# A nanobody on the loops of amicyanin

The surface covered by this nanobody was a patch made mostly of loops, where phenylalanine, proline, methionine and histidine side chains lay among a few charged ones. It belonged to amicyanin, a small copper protein of electron transfer from Pseudomonadota.

The target sequence: MRRPSIALLMALSLGMAVGSAQTVCAEPAVHTVTIDSMQYSPPTLTVKVGETVVWVNRDPFPHTVTAQTGDFDSKGIAPGESWQFKPTKKGKFPYFCRFHPTMKGTLRVE

The starting nanobody, a VHH of 126 residues: EVQLVESGGGLVQPGGSLRLSCAASGRTFGIYIMAWYRQAPGKGRELVAGITNSGIIEYADSVKGRFTISRDNAKNTLYLQMNSLRPEDTAVYYCAALRPRYRGGRPVFSIDDLYWGQGTLVTVSS

Modelled complex:
Amino acid sequence: MRRPSIALLMALSLGMAVGSAQTVCAEPAVHTVTIDSMQYSPPTLTVKVGETVVWVNRDPFPHTVTAQTGDFDSKGIAPGESWQFKPTKKGKFPYFCRFHPTMKGTLRVE
Amino acid sequence: EVQLVESGGGLVQPGGSLRLSCAASGRTFGIYIMAWYRQAPGKGRELVAGITNSGIIEYADSVKGRFTISRDNAKNTLYLQMNSLRPEDTAVYYCAALRPRYRGGRPVFSIDDLYWGQGTLVTVSS
Repeated sequence: MRRPSIALLMALSLGMAVGSAQTVCAEPAVHTVTIDSMQYSPPTLTVKVGETVVWVNRDPFPHTVTAQTGDFDSKGIAPGESWQFKPTKKGKFPYFCRFHPTMKGTLRVE
Repeated sequence: EVQLVESGGGLVQPGGSLRLSCAASGRTFGIYIMAWYRQAPGKGRELVAGITNSGIIEYADSVKGRFTISRDNAKNTLYLQMNSLRPEDTAVYYCAALRPRYRGGRPVFSIDDLYWGQGTLVTVSS
């Protein structure tokens, strides 16, 4: 009776410890930065390594997302298009638009 | 690929007006996205106004309601009408042209296809 009772508790623990709660297969977070009115919104974004950032160009003009450090460069993002990036390095990455150099943002990767 | 020559800069008092012109030479003016930029002393070059090849216009917030961009594709000329000028408008003004390229019918943009004029000085001082 001792092993059957322990096995019953293990069965309850198995139901509770079933990796269904601990093995949740969630997609990494996806973050959106909107390019509108010559601005990146939000101007500063914090993400974790392996998360995805999508820049959506809602301006009628092309823009870029170009890191000052050289770690990323979208090239031209045409009006109505988007560019996505999945950072692999932690750090602070100031970026700008190469067509509009006073247009600036910051990506923080933790 | 395209040559751009600005004119119309000068010295003007606050509250005054100037009209800048940018004459383009080379092929097919109508395909370019055109813009005016300016660079004040000690500052980076900033967009003032842009006009797409389809005629969509955007202004920097600092000039909205005071400046008007226009283009005349028949004359290969870009204009900037500057009204209610302020000392902070003092800068070298540059005409710029951006050539779209096409891959699979979609426009593609590169910094290498951005062309600049030599600039014209605007000084707003009493």

Every structure and ranking here came from prediction, and no affinity was measured. Residues are numbered sequentially along each chain, without an antibody numbering scheme.

In the starting model, the binder's CDR1 and CDR2 loops gathered around target Pro60, Phe61 and Pro62. CDR3 covered target Arg98 and Phe99 and reached Glu81, with framework residues adding contacts nearby. Each trial edited the parent sequence, meaning the best binder design up to that point, and edits were carried forward only where stated.

## CDR2 and the hydrophobic loop surface

Trial 1 put threonine in place of Ile56 and tyrosine in place of Glu58, both in CDR2, and came out ahead in the prediction. Threonine rested on target Pro60, as isoleucine had. The glutamate had lain against target Phe61, close to the like charge of Asp59, whereas tyrosine kept Phe61 and reached Ser37 and Met38. Less repulsion and broader packing probably helped, although the edits were not separated. Both entered the parent sequence.

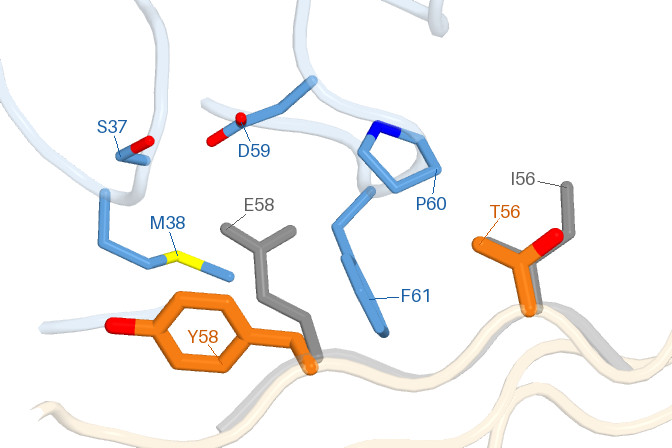
Tyrosine in place of Glu58 and threonine in place of Ile56 near target Met38, Asp59, Pro60 and Phe61, with old side chains gray, new ones orange and target residues blue. The close-ups each come from a single predicted structure, whose polar contacts are dashed; only those that persist from model to model count as bonds in the text.

Trial 2, with lysine in place of Ile51 in CDR2 and asparagine in place of Phe109 in CDR3, ranked lower. The isoleucine had only grazed target Phe61, and lysine found no lasting partner. The phenylalanine had spanned target Pro62, Ala78, Pro79 and Phe99, but asparagine retained only Phe99, and the binder sat differently. A small polar amide was probably a poor substitute for the ring.

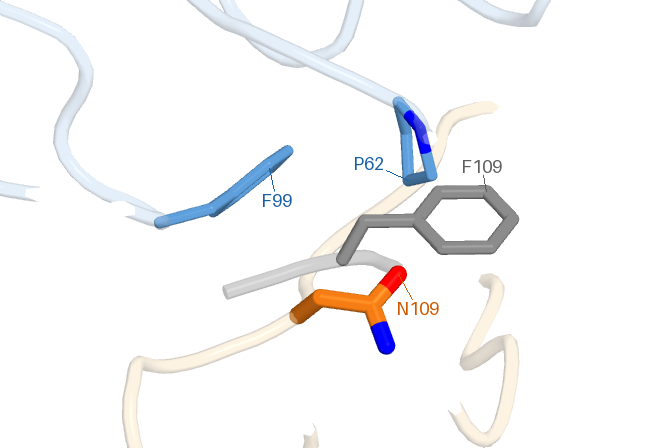
Asparagine in place of Phe109 near target Pro62 and Phe99, with the old binder laid onto the new pose.

In trial 3, aspartate in place of Gly50 and tryptophan in place of Thr56 made a far poorer predicted binder. Tryptophan preserved the CDR2 contact with target Pro60. Where glycine had hardly met target Phe61, aspartate pressed against it and hydrogen-bonded to His100. Burying a charge beside an aromatic ring may have cost more than the bond returned, though the bulky tryptophan could also have contributed.

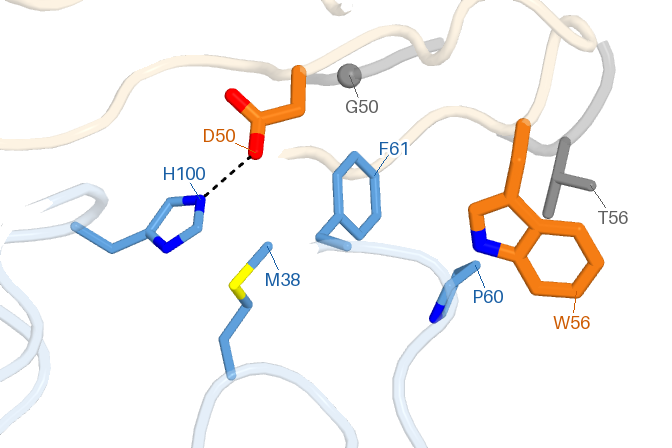
Aspartate in place of Gly50 and tryptophan in place of Thr56, with target Met38, Pro60, Phe61 and His100.

## CDR1 and CDR3 around target Pro62

Trial 4 combined threonine in place of Ile33 in CDR1 with tyrosine in place of Arg106 in CDR3, and fell far behind in the prediction. In the parent sequence, the isoleucine had leaned on target Phe61 and the arginine had formed a salt bridge with target Glu81. The variant could not be placed reliably, so reduced hydrophobicity and the missing charge both remained possible causes.

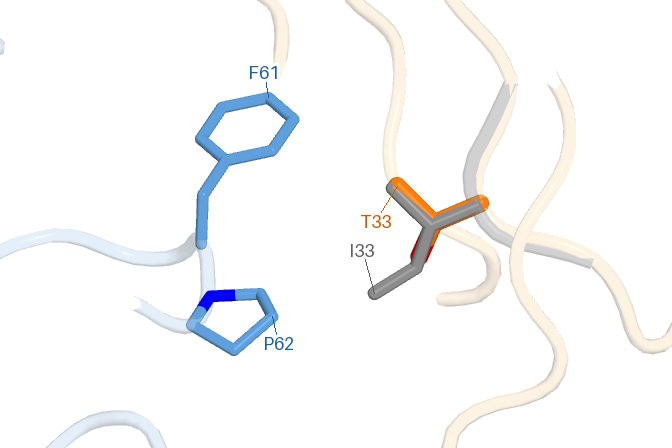
Threonine in place of Ile33 near target Phe61 and Pro62, with the variant laid onto the earlier pose.

With leucine in place of Phe109 and phenylalanine in place of Leu114, the design in trial 5 was predicted to bind much more weakly. The swap took a CDR3 ring away from target Pro62, Ala78, Pro79 and Phe99 and put one at a position that had merely brushed Phe99. No dependable arrangement emerged, hinting that hydrophobicity alone was insufficient at binder position 109.

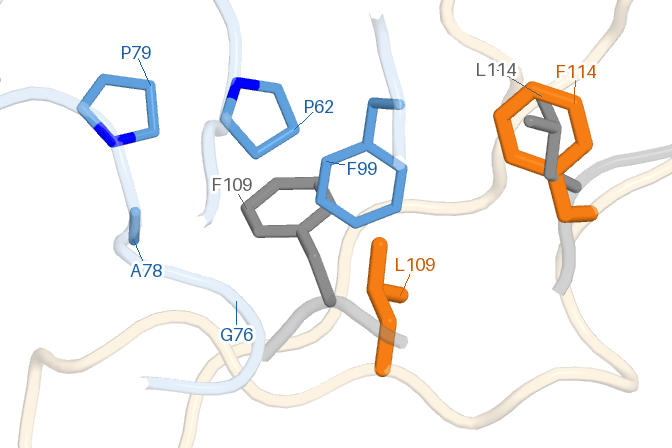
Leucine in place of Phe109 and phenylalanine in place of Leu114, laid onto the earlier pose near target Pro62, Ala78 and Phe99.

## The target loops at Pro60 and Ala78

Trial 6 introduced asparagine in place of Thr52 in CDR2 and glutamate in place of Pro107 in CDR3, and ranked higher. Threonine had rested against target Pro60 and Phe61. Asparagine stayed against Phe61 and hydrogen-bonded to the Pro60 backbone, whose carbonyl is a natural partner for an amide. That bond seemed the likelier benefit, since glutamate, like proline, only skimmed target Ala78. Both edits joined the parent sequence.

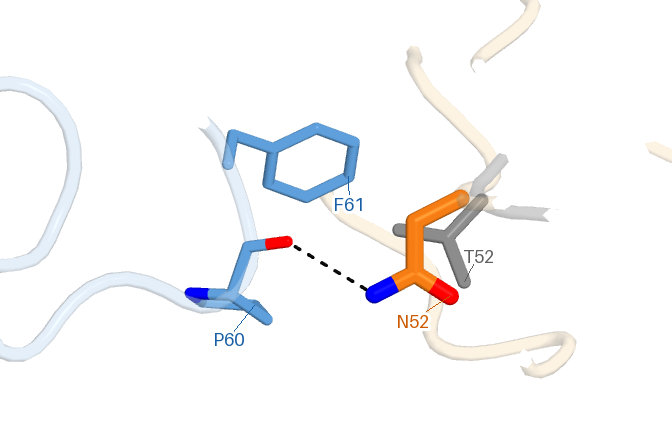
Asparagine in place of Thr52, beside target Pro60 and Phe61.

Isoleucine in place of Gly50 and serine in place of Phe109 left trial 7 far behind in the prediction. The phenylalanine had covered target Pro62, Ala78 and Phe99 while its backbone bonded to that of Gly76. Serine could hardly fill that space, and isoleucine may have crowded target Phe61, but the model was too uncertain to show either effect.

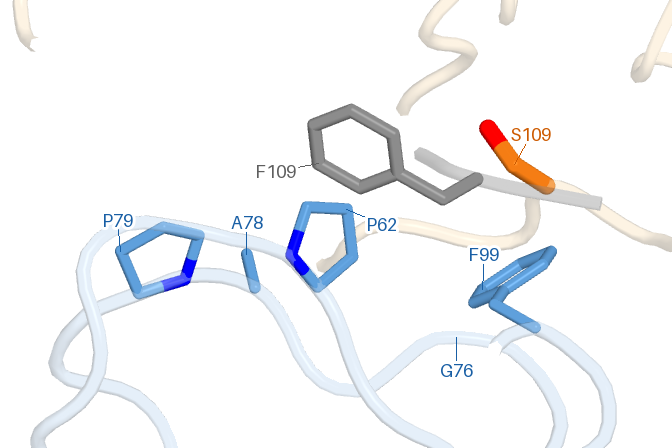
Serine in place of Phe109, with target Pro62, Gly76, Ala78, Pro79 and Phe99.

Trial 8 placed leucine in place of Ile33 and methionine in place of Asn52, and ranked far lower. Leucine held target Pro62 but lost Phe61, which binder Leu47 now touched. Methionine lay against target Pro60 and Phe61 without the backbone hydrogen bond. Side-chain branching and a well-placed polar group may therefore have mattered more than added hydrophobic surface.

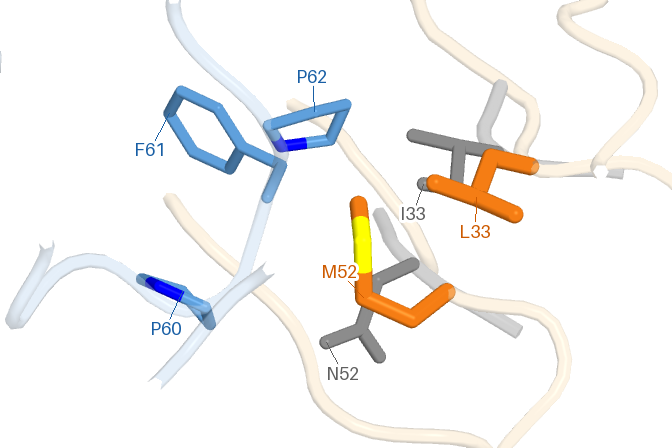
Leucine in place of Ile33 and methionine in place of Asn52, near target Pro60, Phe61 and Pro62.

## The charged residues around the patch

A much poorer predicted binder came from trial 9, with lysine in place of Tyr58 and asparagine in place of Ser110. Lysine kept target Phe61 but gave up Met38, while the CDR3 asparagine only grazed target Lys75 and Phe99. Binder Leu47 also lost target Met38, and binder Leu98 lost target Pro62, suggesting that packing had loosened beyond the edited sites.

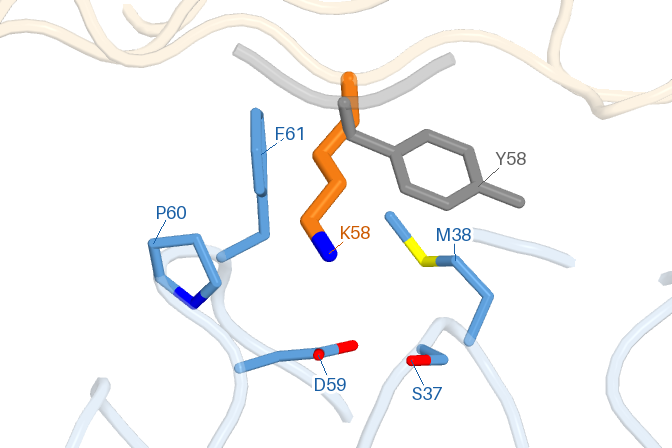
Lysine in place of Tyr58, near target Met38, Asp59 and Phe61.

Trial 10, with isoleucine in place of Thr56 and arginine in place of Tyr58, ranked about level with the parent sequence. Isoleucine maintained the contact with target Pro60. Unlike lysine, arginine preserved the contacts with both target Met38 and Phe61, and it added Pro60 and a salt bridge to Asp59. Its flat guanidinium group may have stood in for the ring, but the extra contacts brought no clear gain, and neither edit was kept.

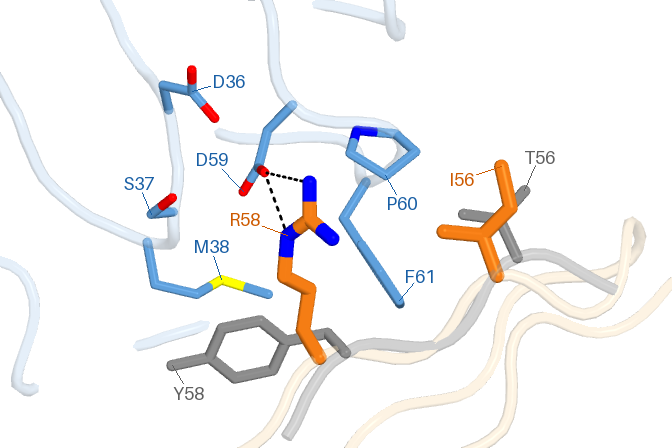
Arginine in place of Tyr58 and isoleucine in place of Thr56, with target Met38, Asp59, Pro60 and Phe61.

In trial 11, asparagine in place of Arg106 and methionine in place of Ile111 came out far behind in the prediction. The salt bridge to target Glu81 vanished, and the shorter, neutral asparagine made no stable contact. Methionine still lay against target Arg98 and Phe99, and binder Phe109 gained target Pro79. The lost charge pair was the more evident explanation, though it was not isolated.

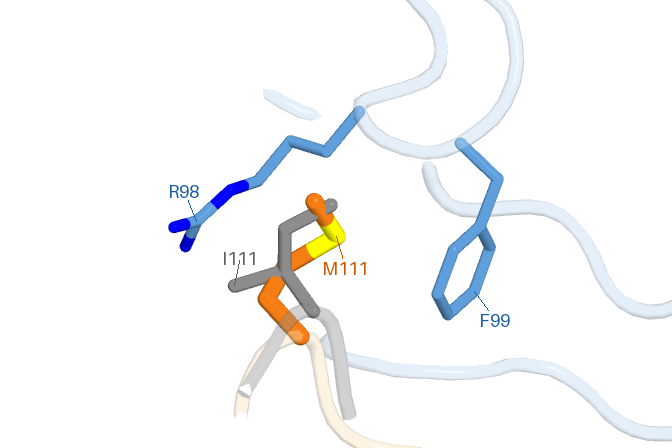
Methionine in place of Ile111, beside target Arg98 and Phe99.

## Around target Phe61 and Phe99

Trial 12 used glycine in place of Thr56 and valine in place of Leu98, and was predicted to bind far more weakly. Glycine scarcely reached target Pro60, and the shorter valine in CDR3 kept target Phe99 but lost Pro62. Binder Leu47 also parted from target His100. New contacts from binder Tyr58 to target Ser37 and binder Phe109 to target Pro79 apparently did not compensate.

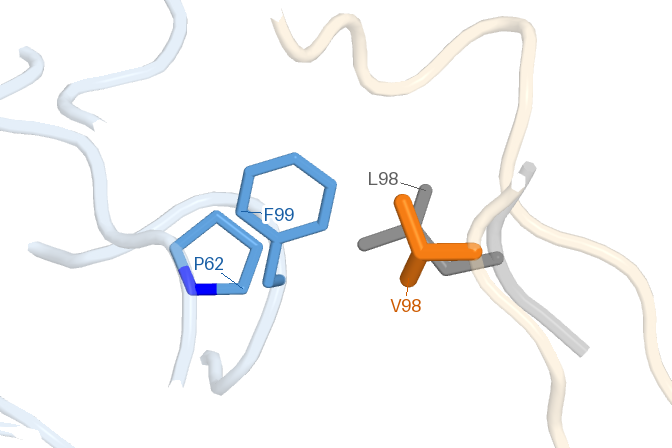
Valine in place of Leu98, with target Pro62 and Phe99.

Proline in place of Gly50 and tyrosine in place of Ile51 ranked far lower in trial 13. Proline met target Phe61, while tyrosine had no steady partner. Binder Leu98 gained that ring and binder Tyr37 bonded to target His100, but binder Asn52 and Tyr58 both lost Phe61. The rigid proline may have disturbed how CDR2 fitted around it.

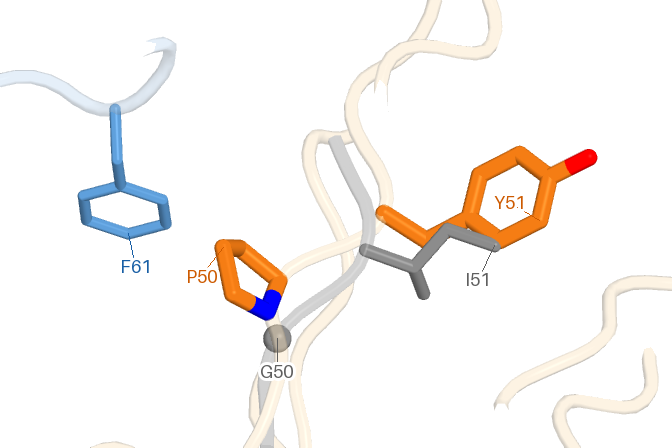
Proline in place of Gly50 and tyrosine in place of Ile51, near target Phe61.

Trial 14 paired serine in place of Thr56 with aspartate in place of Leu98 and gave a much poorer predicted binder. The model settled on no trustworthy placement. Leucine had sat against target Pro62 and Phe99, a nonpolar setting likely to disfavor a carboxylate, while serine lacked threonine's methyl group at the position beside target Pro60.

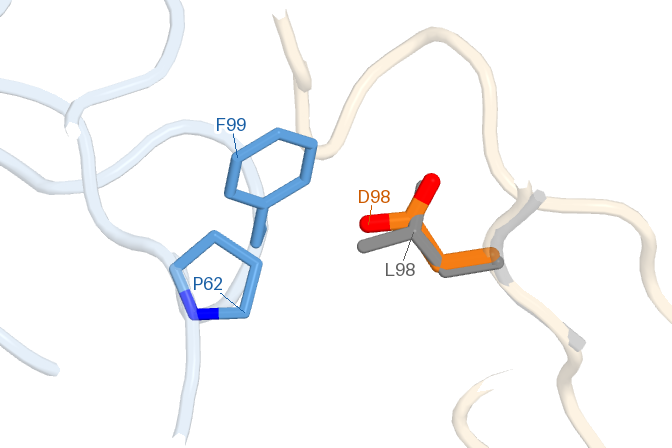
Aspartate in place of Leu98 near target Pro62 and Phe99, with the variant laid onto the earlier pose.

With tryptophan in place of Ile33 and methionine in place of Asn52, trial 15 came out far behind in the prediction. Tryptophan kept target Phe61 and Pro62 and extended to Pro79, and methionine again lacked the bond to Pro60. Binder Leu47 gained target Phe61, but binder Thr56 and Tyr58 lost Pro60 and Phe61, respectively. The large indole may have displaced CDR2.

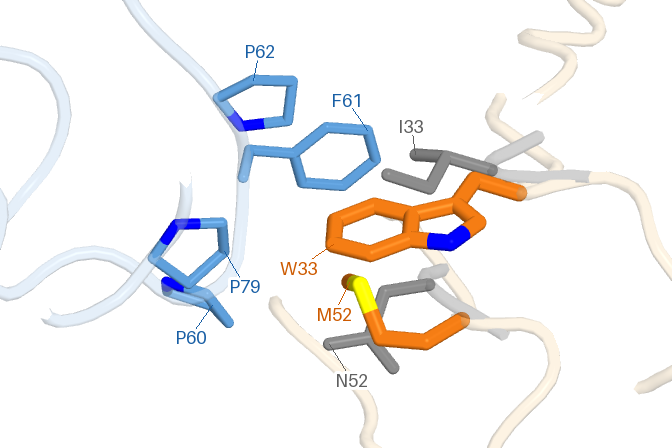
Tryptophan in place of Ile33 and methionine in place of Asn52, with target Pro60, Phe61, Pro62 and Pro79.

Trial 16 put phenylalanine in place of Ser110 and glutamine in place of Ile111, and ranked much lower. Despite its size, the new CDR3 ring only brushed target Phe99, as serine had. Glutamine stayed against target Arg98 and hydrogen-bonded to it, but lost Phe99. Nonpolar cover of that ring was perhaps worth more than the new bond.

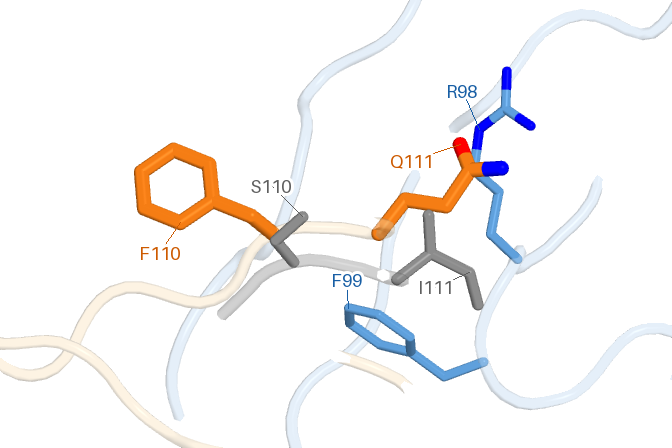
Phenylalanine in place of Ser110 and glutamine in place of Ile111, near target Arg98 and Phe99.

## CDR2 beside target Met38 and Pro60

In trial 17, leucine in place of Gly50 and arginine in place of Tyr58 gave a design predicted to bind far more weakly. Leucine contacted target Met38, Phe61 and His100. Arginine paired with target Asp59 and touched Pro60 and Phe61, but missed Met38. Because arginine had been tolerated in trial 10, the likelier problem was leucine occupying space that glycine had left open.

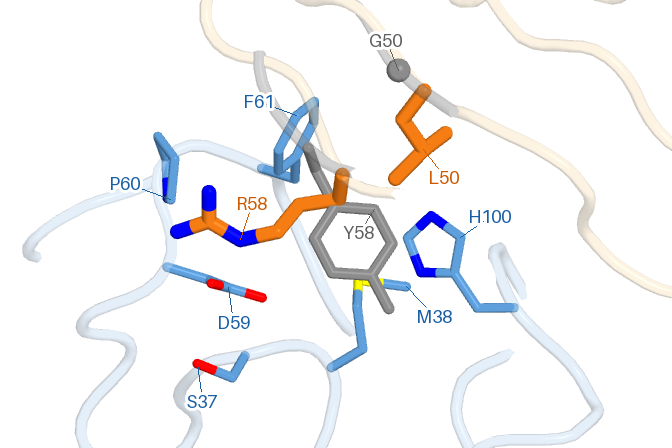
Leucine in place of Gly50 and arginine in place of Tyr58, with target Met38, Asp59, Phe61 and His100.

Trial 18, with serine in place of Thr56 and asparagine in place of Asp113, ranked far lower. No reliable complex was predicted. Threonine had rested on target Pro60, whereas the CDR3 aspartate had made no persistent target contact. The contacts did not explain so large a fall from such conservative edits.

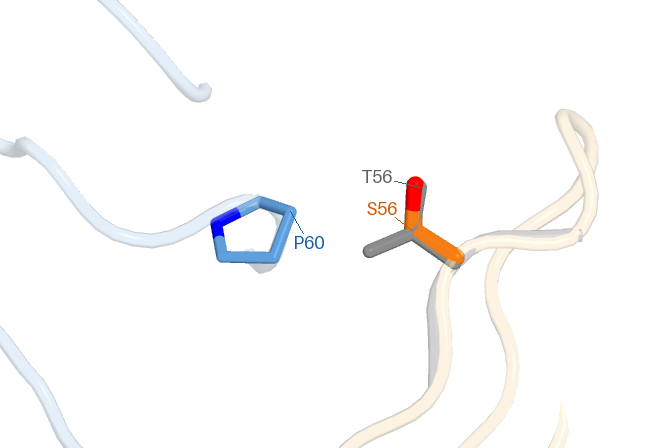
Serine in place of Thr56 beside target Pro60, with the variant laid onto the earlier pose.

Glycine in place of Thr56 and tryptophan in place of Tyr58 came out behind in the prediction in trial 19. Tryptophan retained target Met38 and Phe61, touched Ser37 and hydrogen-bonded to its backbone. Glycine, however, lost target Pro60, and binder Phe109 lost its backbone bond to target Gly76. These losses may have outweighed what the larger ring added.

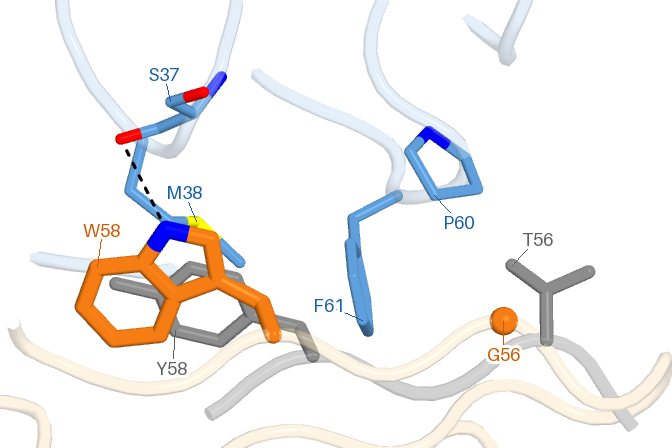
Glycine in place of Thr56 and tryptophan in place of Tyr58, near target Ser37, Met38, Pro60 and Phe61.

## The whole interface

The best design was the one from trial 6, carrying Thr56 and Tyr58 from trial 1 along with Asn52 and Glu107. It ranked far higher than the starting nanobody, and its interface was predicted with confidence.

Its sequence: EVQLVESGGGLVQPGGSLRLSCAASGRTFGIYIMAWYRQAPGKGRELVAGINNSGTIYYADSVKGRFTISRDNAKNTLYLQMNSLRPEDTAVYYCAALRPRYRGGREVFSIDDLYWGQGTLVTVSS

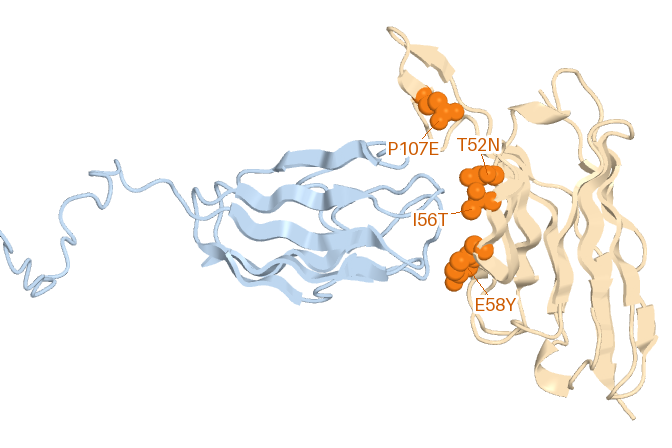
The whole final complex, with the target pale blue, the binder pale orange and side chains that differ from the start as orange spheres.

The predictions favored close-fitting nonpolar cover of the target's rings. Binder Ile33 covered target Phe61 and Pro62, binder Leu98 and the aromatic Phe109 bridged target Pro62 and Phe99, and binder Ile111 lay on target Arg98 and Phe99. In the framework, Leu47 met target Met38 and His100 and Tyr37 bonded to the backbone of target Phe99, though neither was edited.

Around that core, the predictions favored an amide at binder position 52 for the target's Pro60 backbone, and arginine at 106 for target Glu81. Threonine or isoleucine suited binder position 56. Tyrosine suited 58, as did arginine when paired with Ile56, each reaching both target Met38 and Phe61.

They disfavored designs that gave binder position 50 a side chain, removed the ring at 109, shortened 56 or 98, or made the hydrophobic positions polar. Since edits always came in pairs, these preferences for single positions remained inferences. Overall, the predictions favored new contacts only when the existing fit around target Phe61, Pro62 and Phe99 was largely preserved.